# Recognition of a peptidase M15A domain by a helical minibinder

The target is a peptidase M15A C-terminal domain-containing protein from Prevotella ruminicola, possibly a single domain of it. Its site combines a largely nonpolar helical face with neighbouring strands and is bordered by charged side chains.

Target sequence: MLEEFTRSKYPEVYNIPSHEVIANLKRLCEWLEVLRKRYNDKYGEGEDPIRINSGYRSPQLNRKVGGAPTSNHLTGCAVDIRTNGMEQAIEYAAILIAYANESAQDYDELLIEKNRYGAVWLHFAVRPKDNRRKVAFIQA

Starting binder, 81 residues: SFKEKIEQLERLYERLKSHPNISEEERDFLYYKMEVFLKIYDNVFKDGDDGDFGSSDWFRDFIESLKKFIKRAEEILDRNQ

Folding the sequences together gives this model.
């Protein structure tokens, strides 16, 4: 689980999280386990596990991939979740909003992003405090 | 107009809410999907760019997804009458 959040395709880049980052990643894991369970309960066997394109990024890794200097990925507060398209992204978002409301918790960012090649993913972020509940569509 | 599609969502929720053959859990989940669309709508127009969005790729994708959701929800209601 933690390995999925810290994996990168740049093995020479240092990407080992601090204790504080690990705490943030564990918080994200709780949300992702709820997402996985509810999505699979609704659509059957769970043949599509929750796939993570990006999680924690060290400052070095963040610069290498062109990430923003204020990114929630820098503190382990964000994950980019791969989807098979807009419909799945909306289903994931709906589950996460439902969980936030039911548990009286806040998230910081819930962004449906699409690039010029048609790939759609969900950027989801939860901070230990100062969560904004920002929901948007981003053309990347 | 996009406002008209949002009003259509609200009417759709009322149909789903009272539908005898849809579970309370499924009605509530469809309502949460509507919340995704409403929050994106608010962010697009609330941040002040009232311009014509009809030609932008993200707006077309968003509108297409909204239309598809409405159609699918209507099919569910018609199938379970």
């Amino acid at each position: 689980m933690l390995e999925e959040f810290t994996r990168s395709k740049y093995p020479e880049v240092y990407n080992i999280p601090s204790h504080e980052v690990i705490a943030n990643l564990k918080r994200l894991c709780e949300w992702l386990e709820v997402l996985r369970k509810r999505y699979n309960d609704k659509y059957g066997e769970g043949e599509d596990p929750i796939r993570i394109n990006s999680g924690y990024r060290s400052p070095q890794l963040n610069r290498k991939v062109g990430g923003a200097p204020t990114s929630n990925h820098l503190t382990g507060c964000a994950v980019d979740i791969r989807t098979n398209g807009m419909e799945q992204a909306i289903e994931y978002a709906a589950i996460l909003i439902a969980y936030a409301n039911e548990s009286a918790q806040d998230y910081d960012e819930l962004l449906i992003e699409k690039n010029r090649y048609g790939a759609v993913w969900l950027h989801f972020a939860v901070r230990p405090k100062d969560n904004r509940r920002k929901v948007a569509f981003i053309q990347a | 107009s996009f406002k008209e599609k949002i009003e259509q969502l609200e009417r759709l929720y009322e149909r789903l809410k009272s539908h005898p053959n849809i579970s309370e859990e499924e009605r509530d989940f469809l309502y949460y999907k509507m919340e995704v669309f409403l929050k994106i709508y608010d962010n697009v127009f609330k941040d002040g760019d009232d311009g014509d969005f009809g030609s932008s790729d993200w707006f077309r994708d968003f509108i297409e997804s909204l239309k598809k959701f409405i159609k699918r929800a209507e099919e569910i209601l018609d199938r379970n009458q």

At the outset, binder helix 2 lies along the target helix bearing Ile90, Ala94 and Ile97, while binder helix 3 reaches target strand residues Lys114, Phe137 and Gln139. Each candidate is a mutant of the baseline, the best binder so far. All structures and binding effects are computed estimates that await experimental confirmation.

1. Variant E35R has lower predicted affinity than the baseline. Binder Glu35, on helix 2, only grazes target Ile97 and Asn101. The arginine variant cannot be placed reliably, so whether charge reversal or added length is responsible remains open.

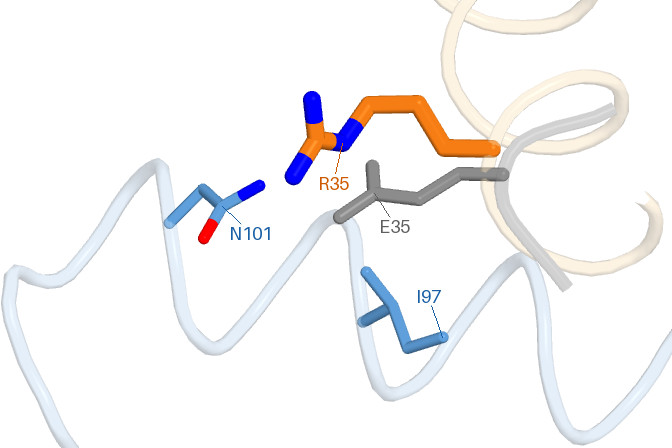
E35R beside target Ile97 and Asn101, with the old side chain gray, the new one orange and target residues blue. These views use one predicted model apiece and draw its polar contacts as dashes; the text goes by what most predictions agree on, which may be fewer bonds.

2. For modelled binding, Y32K/K39R is detrimental. On binder helix 2, Tyr32 covers target Ala94, Ile97 and Ala98, and Lys39 rests on target Val135. No dependable pose emerges. A charged lysine plausibly suits the tyrosine's nonpolar patch poorly, although the two mutations are not separated.

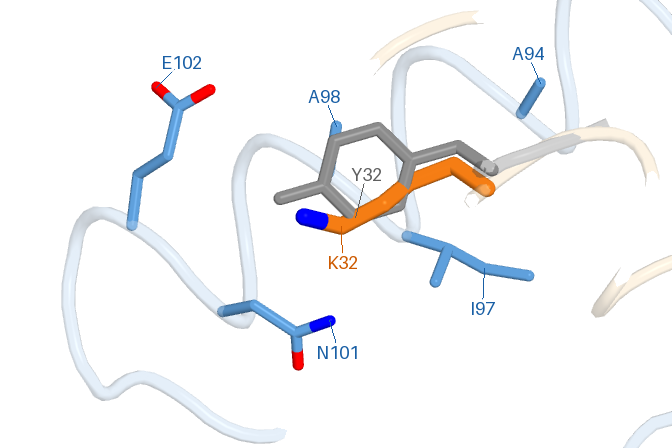
Y32K near target Ala94, Ile97 and Ala98.

3. In silico, the affinity of F29W/Y32R declines relative to the baseline. Binder Phe29, on helix 2, originally leans against target Lys42. The candidate enlarges that ring and again puts a cation in place of binder Tyr32. Either mutation could disturb packing, but the new contacts are uncertain.

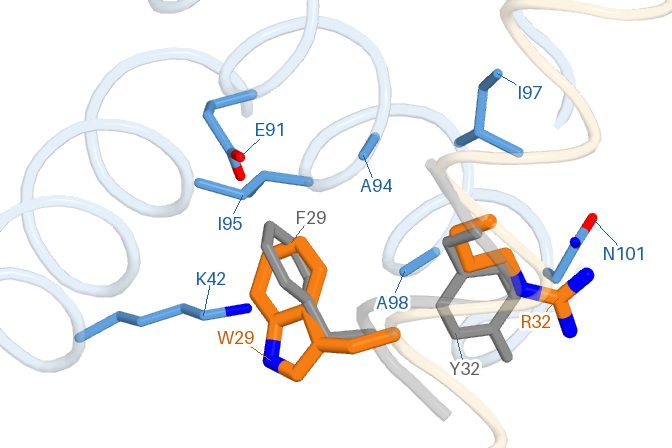
F29W/Y32R with target Lys42, Ala94, Ile97 and Ala98.

4. I40Y makes the predicted interaction neither stronger nor weaker, and is not retained. Binder Ile40, on helix 2, brushes target Ile112, Val135 and Phe137. Tyrosine packs against these and target Ala136, and hydrogen-bonds to the backbone of target Leu110. Elsewhere, binder Asp57 and Phe62 gain contacts while binder Tyr32 leaves target Ala94. The larger ring evidently fits, without net advantage.

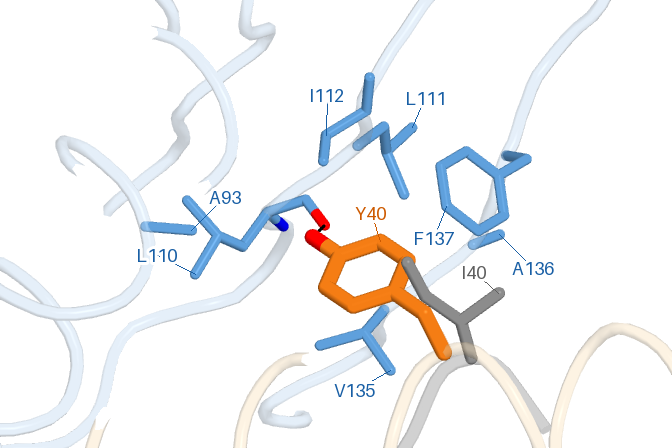
I40Y among target Leu110, Ile112, Val135 and Phe137.

5. Computed affinity is lower for E35P/D61W. Proline lacks the amide hydrogen that a helix uses and may distort binder helix 2. On helix 3, tryptophan removes the carboxylate with which binder Asp61 forms a salt bridge to target Lys114. With no reliable pose, neither cost can be singled out.

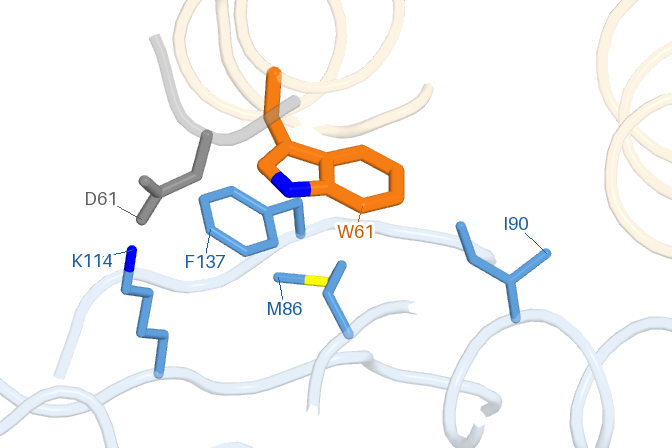
D61W near target Met86, Lys114 and Phe137.

6. F29W/N43L is predicted to be detrimental to binding. It adds bulk where binder Phe29 meets target Lys42 and removes the amide of binder Asn43, which skims target Val135 and Ala136 from helix 2. Leucine's side chain cannot hydrogen-bond to a strand, but the variant's placement is too uncertain to establish a cause.

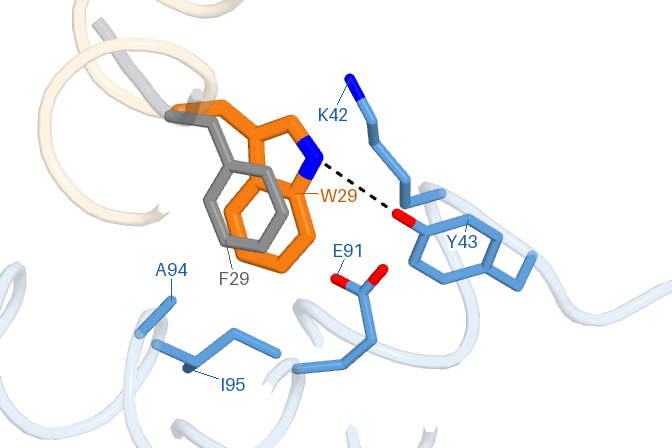
F29W beside target Lys42, Tyr43 and Glu91.

7. In silico, affinity falls with K33W. Binder Lys33, on helix 2, forms a salt bridge with target Glu91, which a neutral indole cannot reproduce. The new complex is poorly defined, but this single mutation suggests that the charge pair is useful or the ring too bulky.

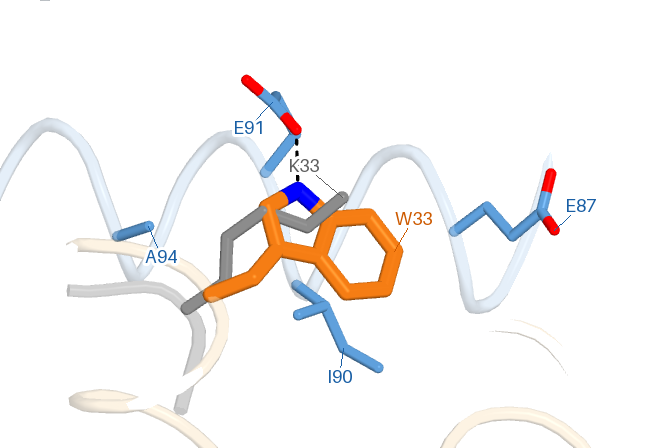
K33W with target Glu87, Ile90, Glu91 and Ala94.

8. Relative to the baseline, S65K weakens the modelled interaction. Binder Ser65, on helix 3, lightly touches target Met86 and Ile90. A long, charged side chain may be hard to accommodate beside these nonpolar groups, though no trustworthy pose shows it.

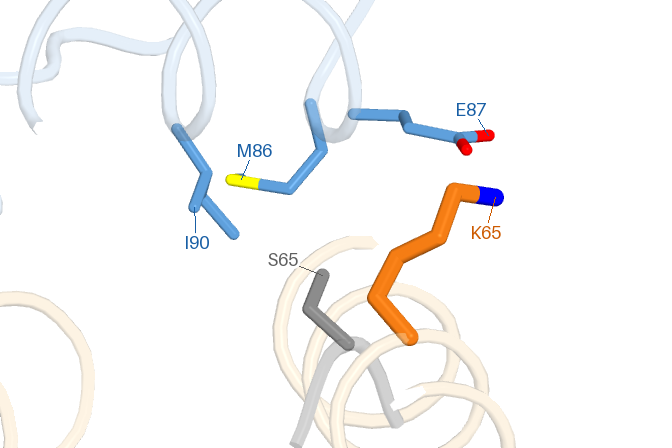
S65K near target Met86, Glu87 and Ile90.

9. Variant R72K has similar predicted affinity and is not kept. Neither residue at this helix 3 position holds a steady contact with the target, and the positive charge is preserved, which is consistent with so little change.

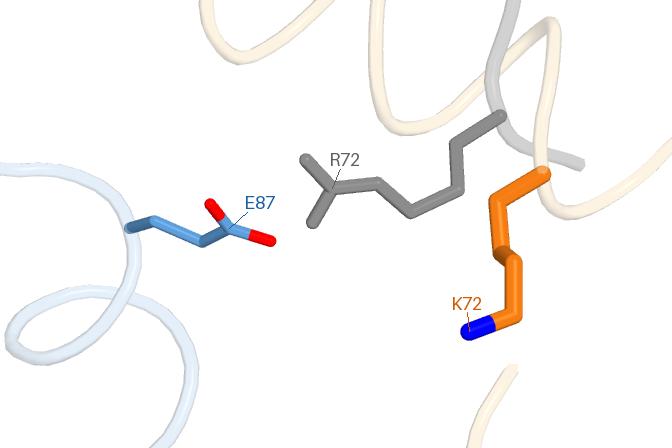
R72K shown with target Glu87.

10. For computed binding, K39E/N43M is unfavourable. Binder Lys39 lies against target Val135, with binder Asn43 just reaching the same strand. Glutamate shortens the first side chain and reverses its charge, while methionine removes the second's amide. The resulting geometry is unresolved, and either could contribute.

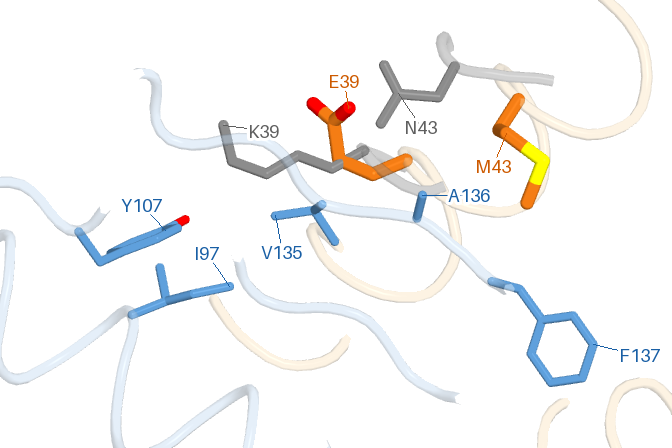
K39E/N43M along target Val135, Ala136 and Phe137.

11. The calculated affinity of Y32M/D61N declines. The binder gives up both the ring over target Ala94, Ile97 and Ala98 and the charge paired with target Lys114. No convincing pose shows methionine or asparagine making up for these losses.

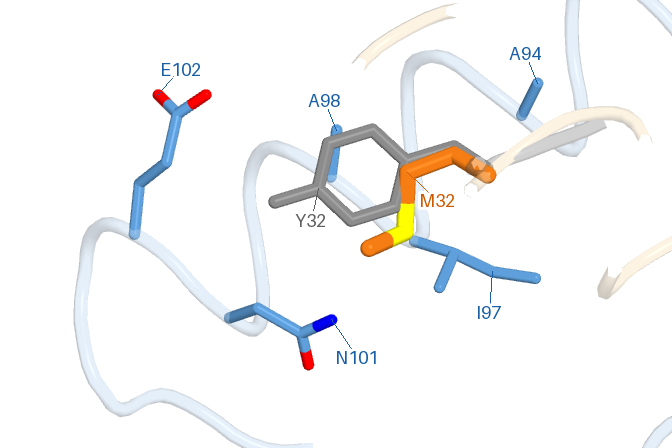
Y32M beside target Ala94, Ile97 and Ala98.

12. F37I/I40Q makes the predicted interaction far weaker. On helix 2, binder Phe37 packs against target Ile90, and binder Ile40 borders nonpolar strand residues. Shrinking one and making the other polar plausibly erodes the hydrophobic centre of the interface, although the variant cannot be positioned with confidence.

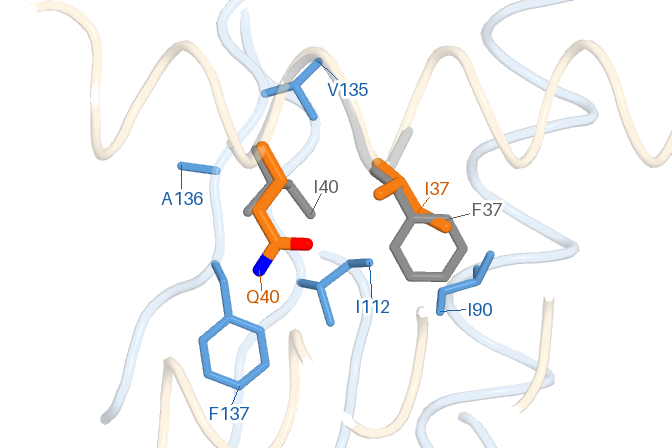
F37I/I40Q laid onto the baseline pose, with target Ile90, Ile112, Val135 and Phe137.

13. Variant G51E/F62L has far higher predicted affinity and becomes the baseline. Binder loop position 51 has no steady target contact before or after. On helix 3, Phe62 also has none, whereas Leu62 settles against target Met86 and Phe137. Binder Trp58 gains contact with target Ile138, and binder Phe59 with target Phe137. The smaller, branched leucine may let helix 3 seat more closely, but an indirect contribution from Glu51 cannot be excluded.

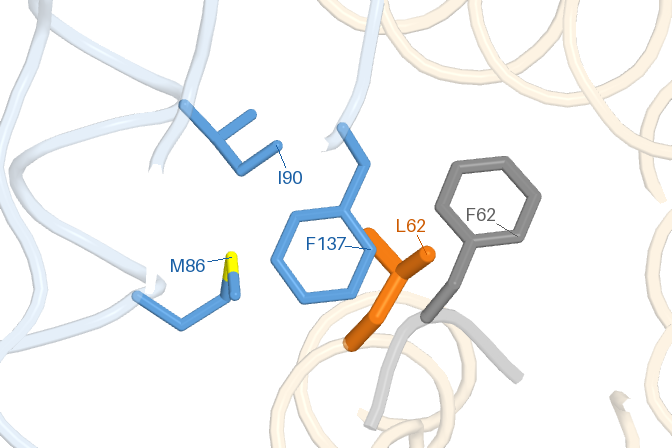
F62L with target Met86, Ile90 and Phe137.

14. For modelled binding, E35F/K39R is beneficial, and both mutations are carried forward. Binder Glu35 has no lasting contact in this baseline, while Phe35 packs against target Ile97. Binder Arg39 keeps the contact with target Val135, whose backbone gains a hydrogen bond from binder Asn43. A ring seems a better partner for isoleucine than the arginine or proline tried earlier, though the gain belongs to the pair.

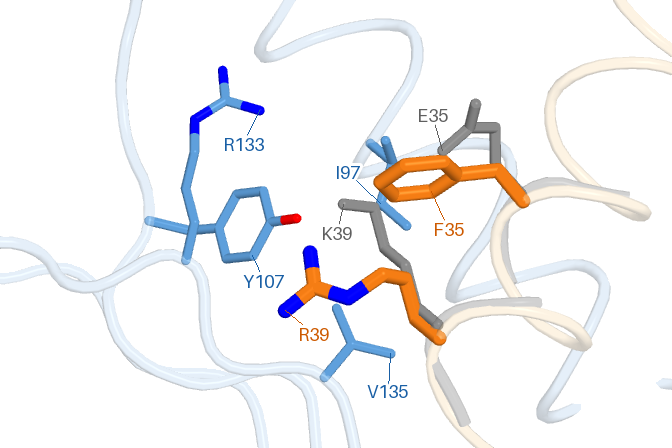
E35F/K39R near target Ile97 and Val135.

15. In silico, the affinity of G54V drops steeply. Neither glycine nor valine at this binder loop position steadily touches the target. Even so, binder Phe59 loses target Phe137, and binder Asn43 shifts its hydrogen bond from the backbone of target Val135 to that of Phe137. The loop may need a conformation that glycine adopts more readily, but the contacts alone do not explain so large a loss.

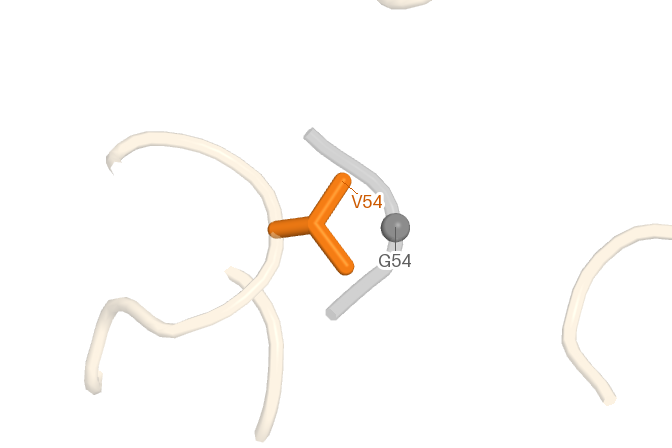
G54V in the binder, with no target residue close enough to draw.

16. Relative to the baseline, Y32N/W58S weakens the predicted interaction. Binder Tyr32 by now also hydrogen-bonds to target Asn101; asparagine keeps target Ala94 and Ala98 but loses that bond and Ile97. Binder Trp58, on helix 3, spans target Lys114, Asn115, Arg116, Phe137 and Gln139, whereas serine touches and hydrogen-bonds to Gln139 alone. New contacts from binder Asp57 and Phe59 apparently do not replace two broad rings.

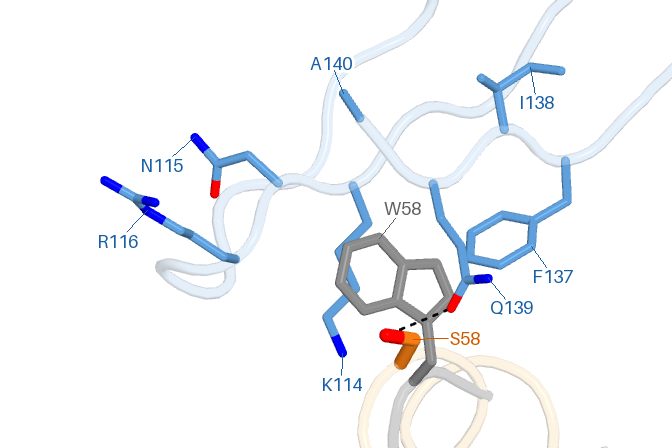
W58S among target Lys114, Phe137 and Gln139.

17. Expected affinity is far lower for Y32K/K33R. Lysine removes binder Tyr32's ring and the hydroxyl it offers for hydrogen bonding. Arginine preserves the charge that binder Lys33 presents to target Glu91 but alters its shape. No reliable pose results; the outcome echoes earlier cations at position 32 without isolating that mutation.

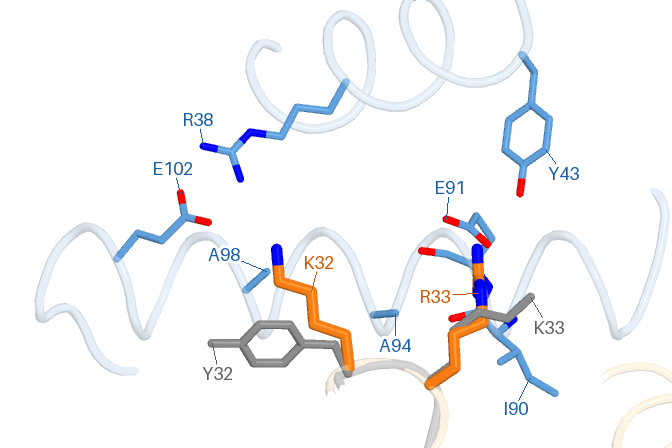
Y32K/K33R laid onto the baseline pose, with target Glu91, Ala94 and Ala98.

18. Y32M/W58S is detrimental to computed binding. Binder Met32 retains target Ala94, Ile97 and Ala98 but not the hydrogen bond to Asn101, and binder Ser58 again reaches only target Gln139. Binder Phe29 and Lys33 gain packing against target Glu91. Preserving nonpolar contact at position 32 thus seems insufficient when both rings are removed.

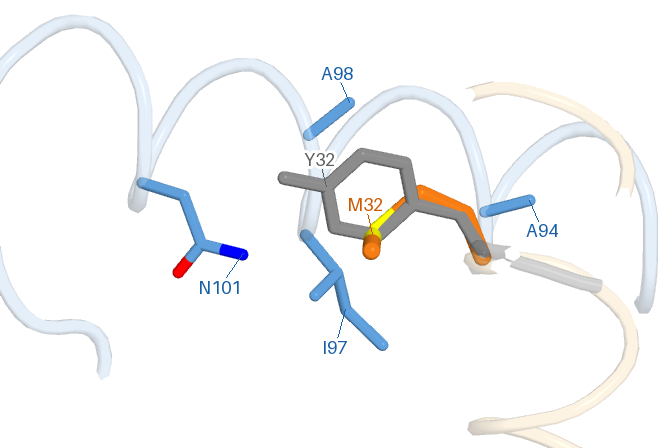
Y32M with target Ala94, Ile97, Ala98 and Asn101.

19. In silico, the affinity of L12K improves on the baseline, and the mutation is kept. Position 12, on binder helix 1, has no steady target contact as leucine or lysine. Binder Phe29 now packs against target Glu91, Ala94 and Ile95, while binder Tyr32 and Val36 release Ala94. A close approach of like charges, binder Asp28 and target Glu102, disappears. The effect appears indirect, perhaps a small repositioning of helix 2.

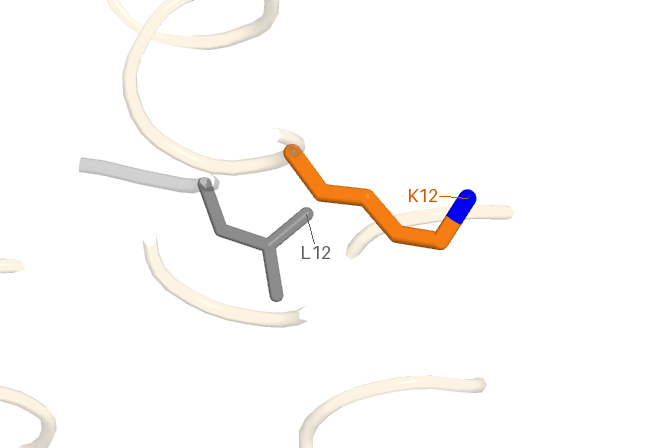
L12K in the binder, with no target residue near enough to show.

The best design overall is L12K/E35F/K39R/G51E/F62L. It is predicted to bind far better than the starting binder, and its interface is modelled with confidence.

Final sequence: SFKEKIEQLERKYERLKSHPNISEEERDFLYYKMFVFLRIYDNVFKDGDDEDFGSSDWFRDLIESLKKFIKRAEEILDRNQ

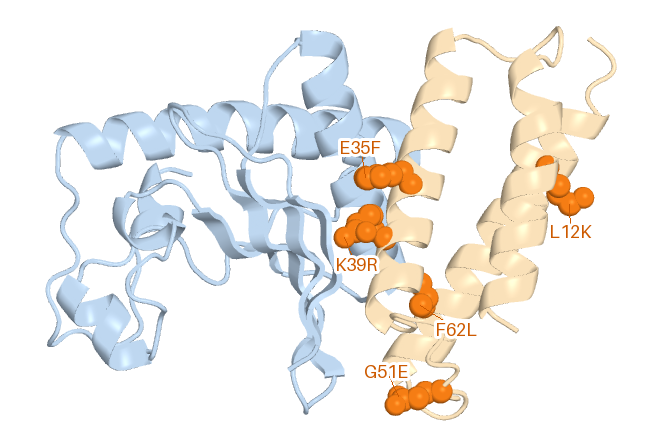
The final complex, with the target pale blue, the binder pale orange and mutated side chains as orange spheres.

The predictions favour a continuous nonpolar face across the target's helix and strands. On binder helix 2, aromatic Phe29, Tyr32, Phe35 and Phe37, with compact Val36, cover the target helix from Ile90 to Asn101. Aliphatic binder Ile40 and Val44 meet target Phe137. From binder helix 3, a broad Trp58 spans target Met86, Lys114 and Phe137, and a smaller Leu62 adjoins Met86.

Polar partners surround this face in the favoured model. Binder Lys33 and Lys68 pair with target Glu91 and Glu87, respectively. Binder Tyr32 hydrogen-bonds to target Asn101, and binder Arg39 and Asn43 to the target backbone at Val135 and Phe137. Binder Asp61 now bonds to the backbone of target Met86, despite the like charge of Glu87 nearby. Away from the interface, the predictions favour glycine at binder position 54 and lysine at 12.

They disfavour tryptophan at binder position 33, arginine at 35, valine at 54 and lysine at 65. On the evidence of paired mutations, they also discourage removing the rings at 32, 37 and 58, or introducing tryptophan at 29, proline at 35 or glutamine at 40. Added contacts alone, as with tyrosine at 40, need not improve predicted binding.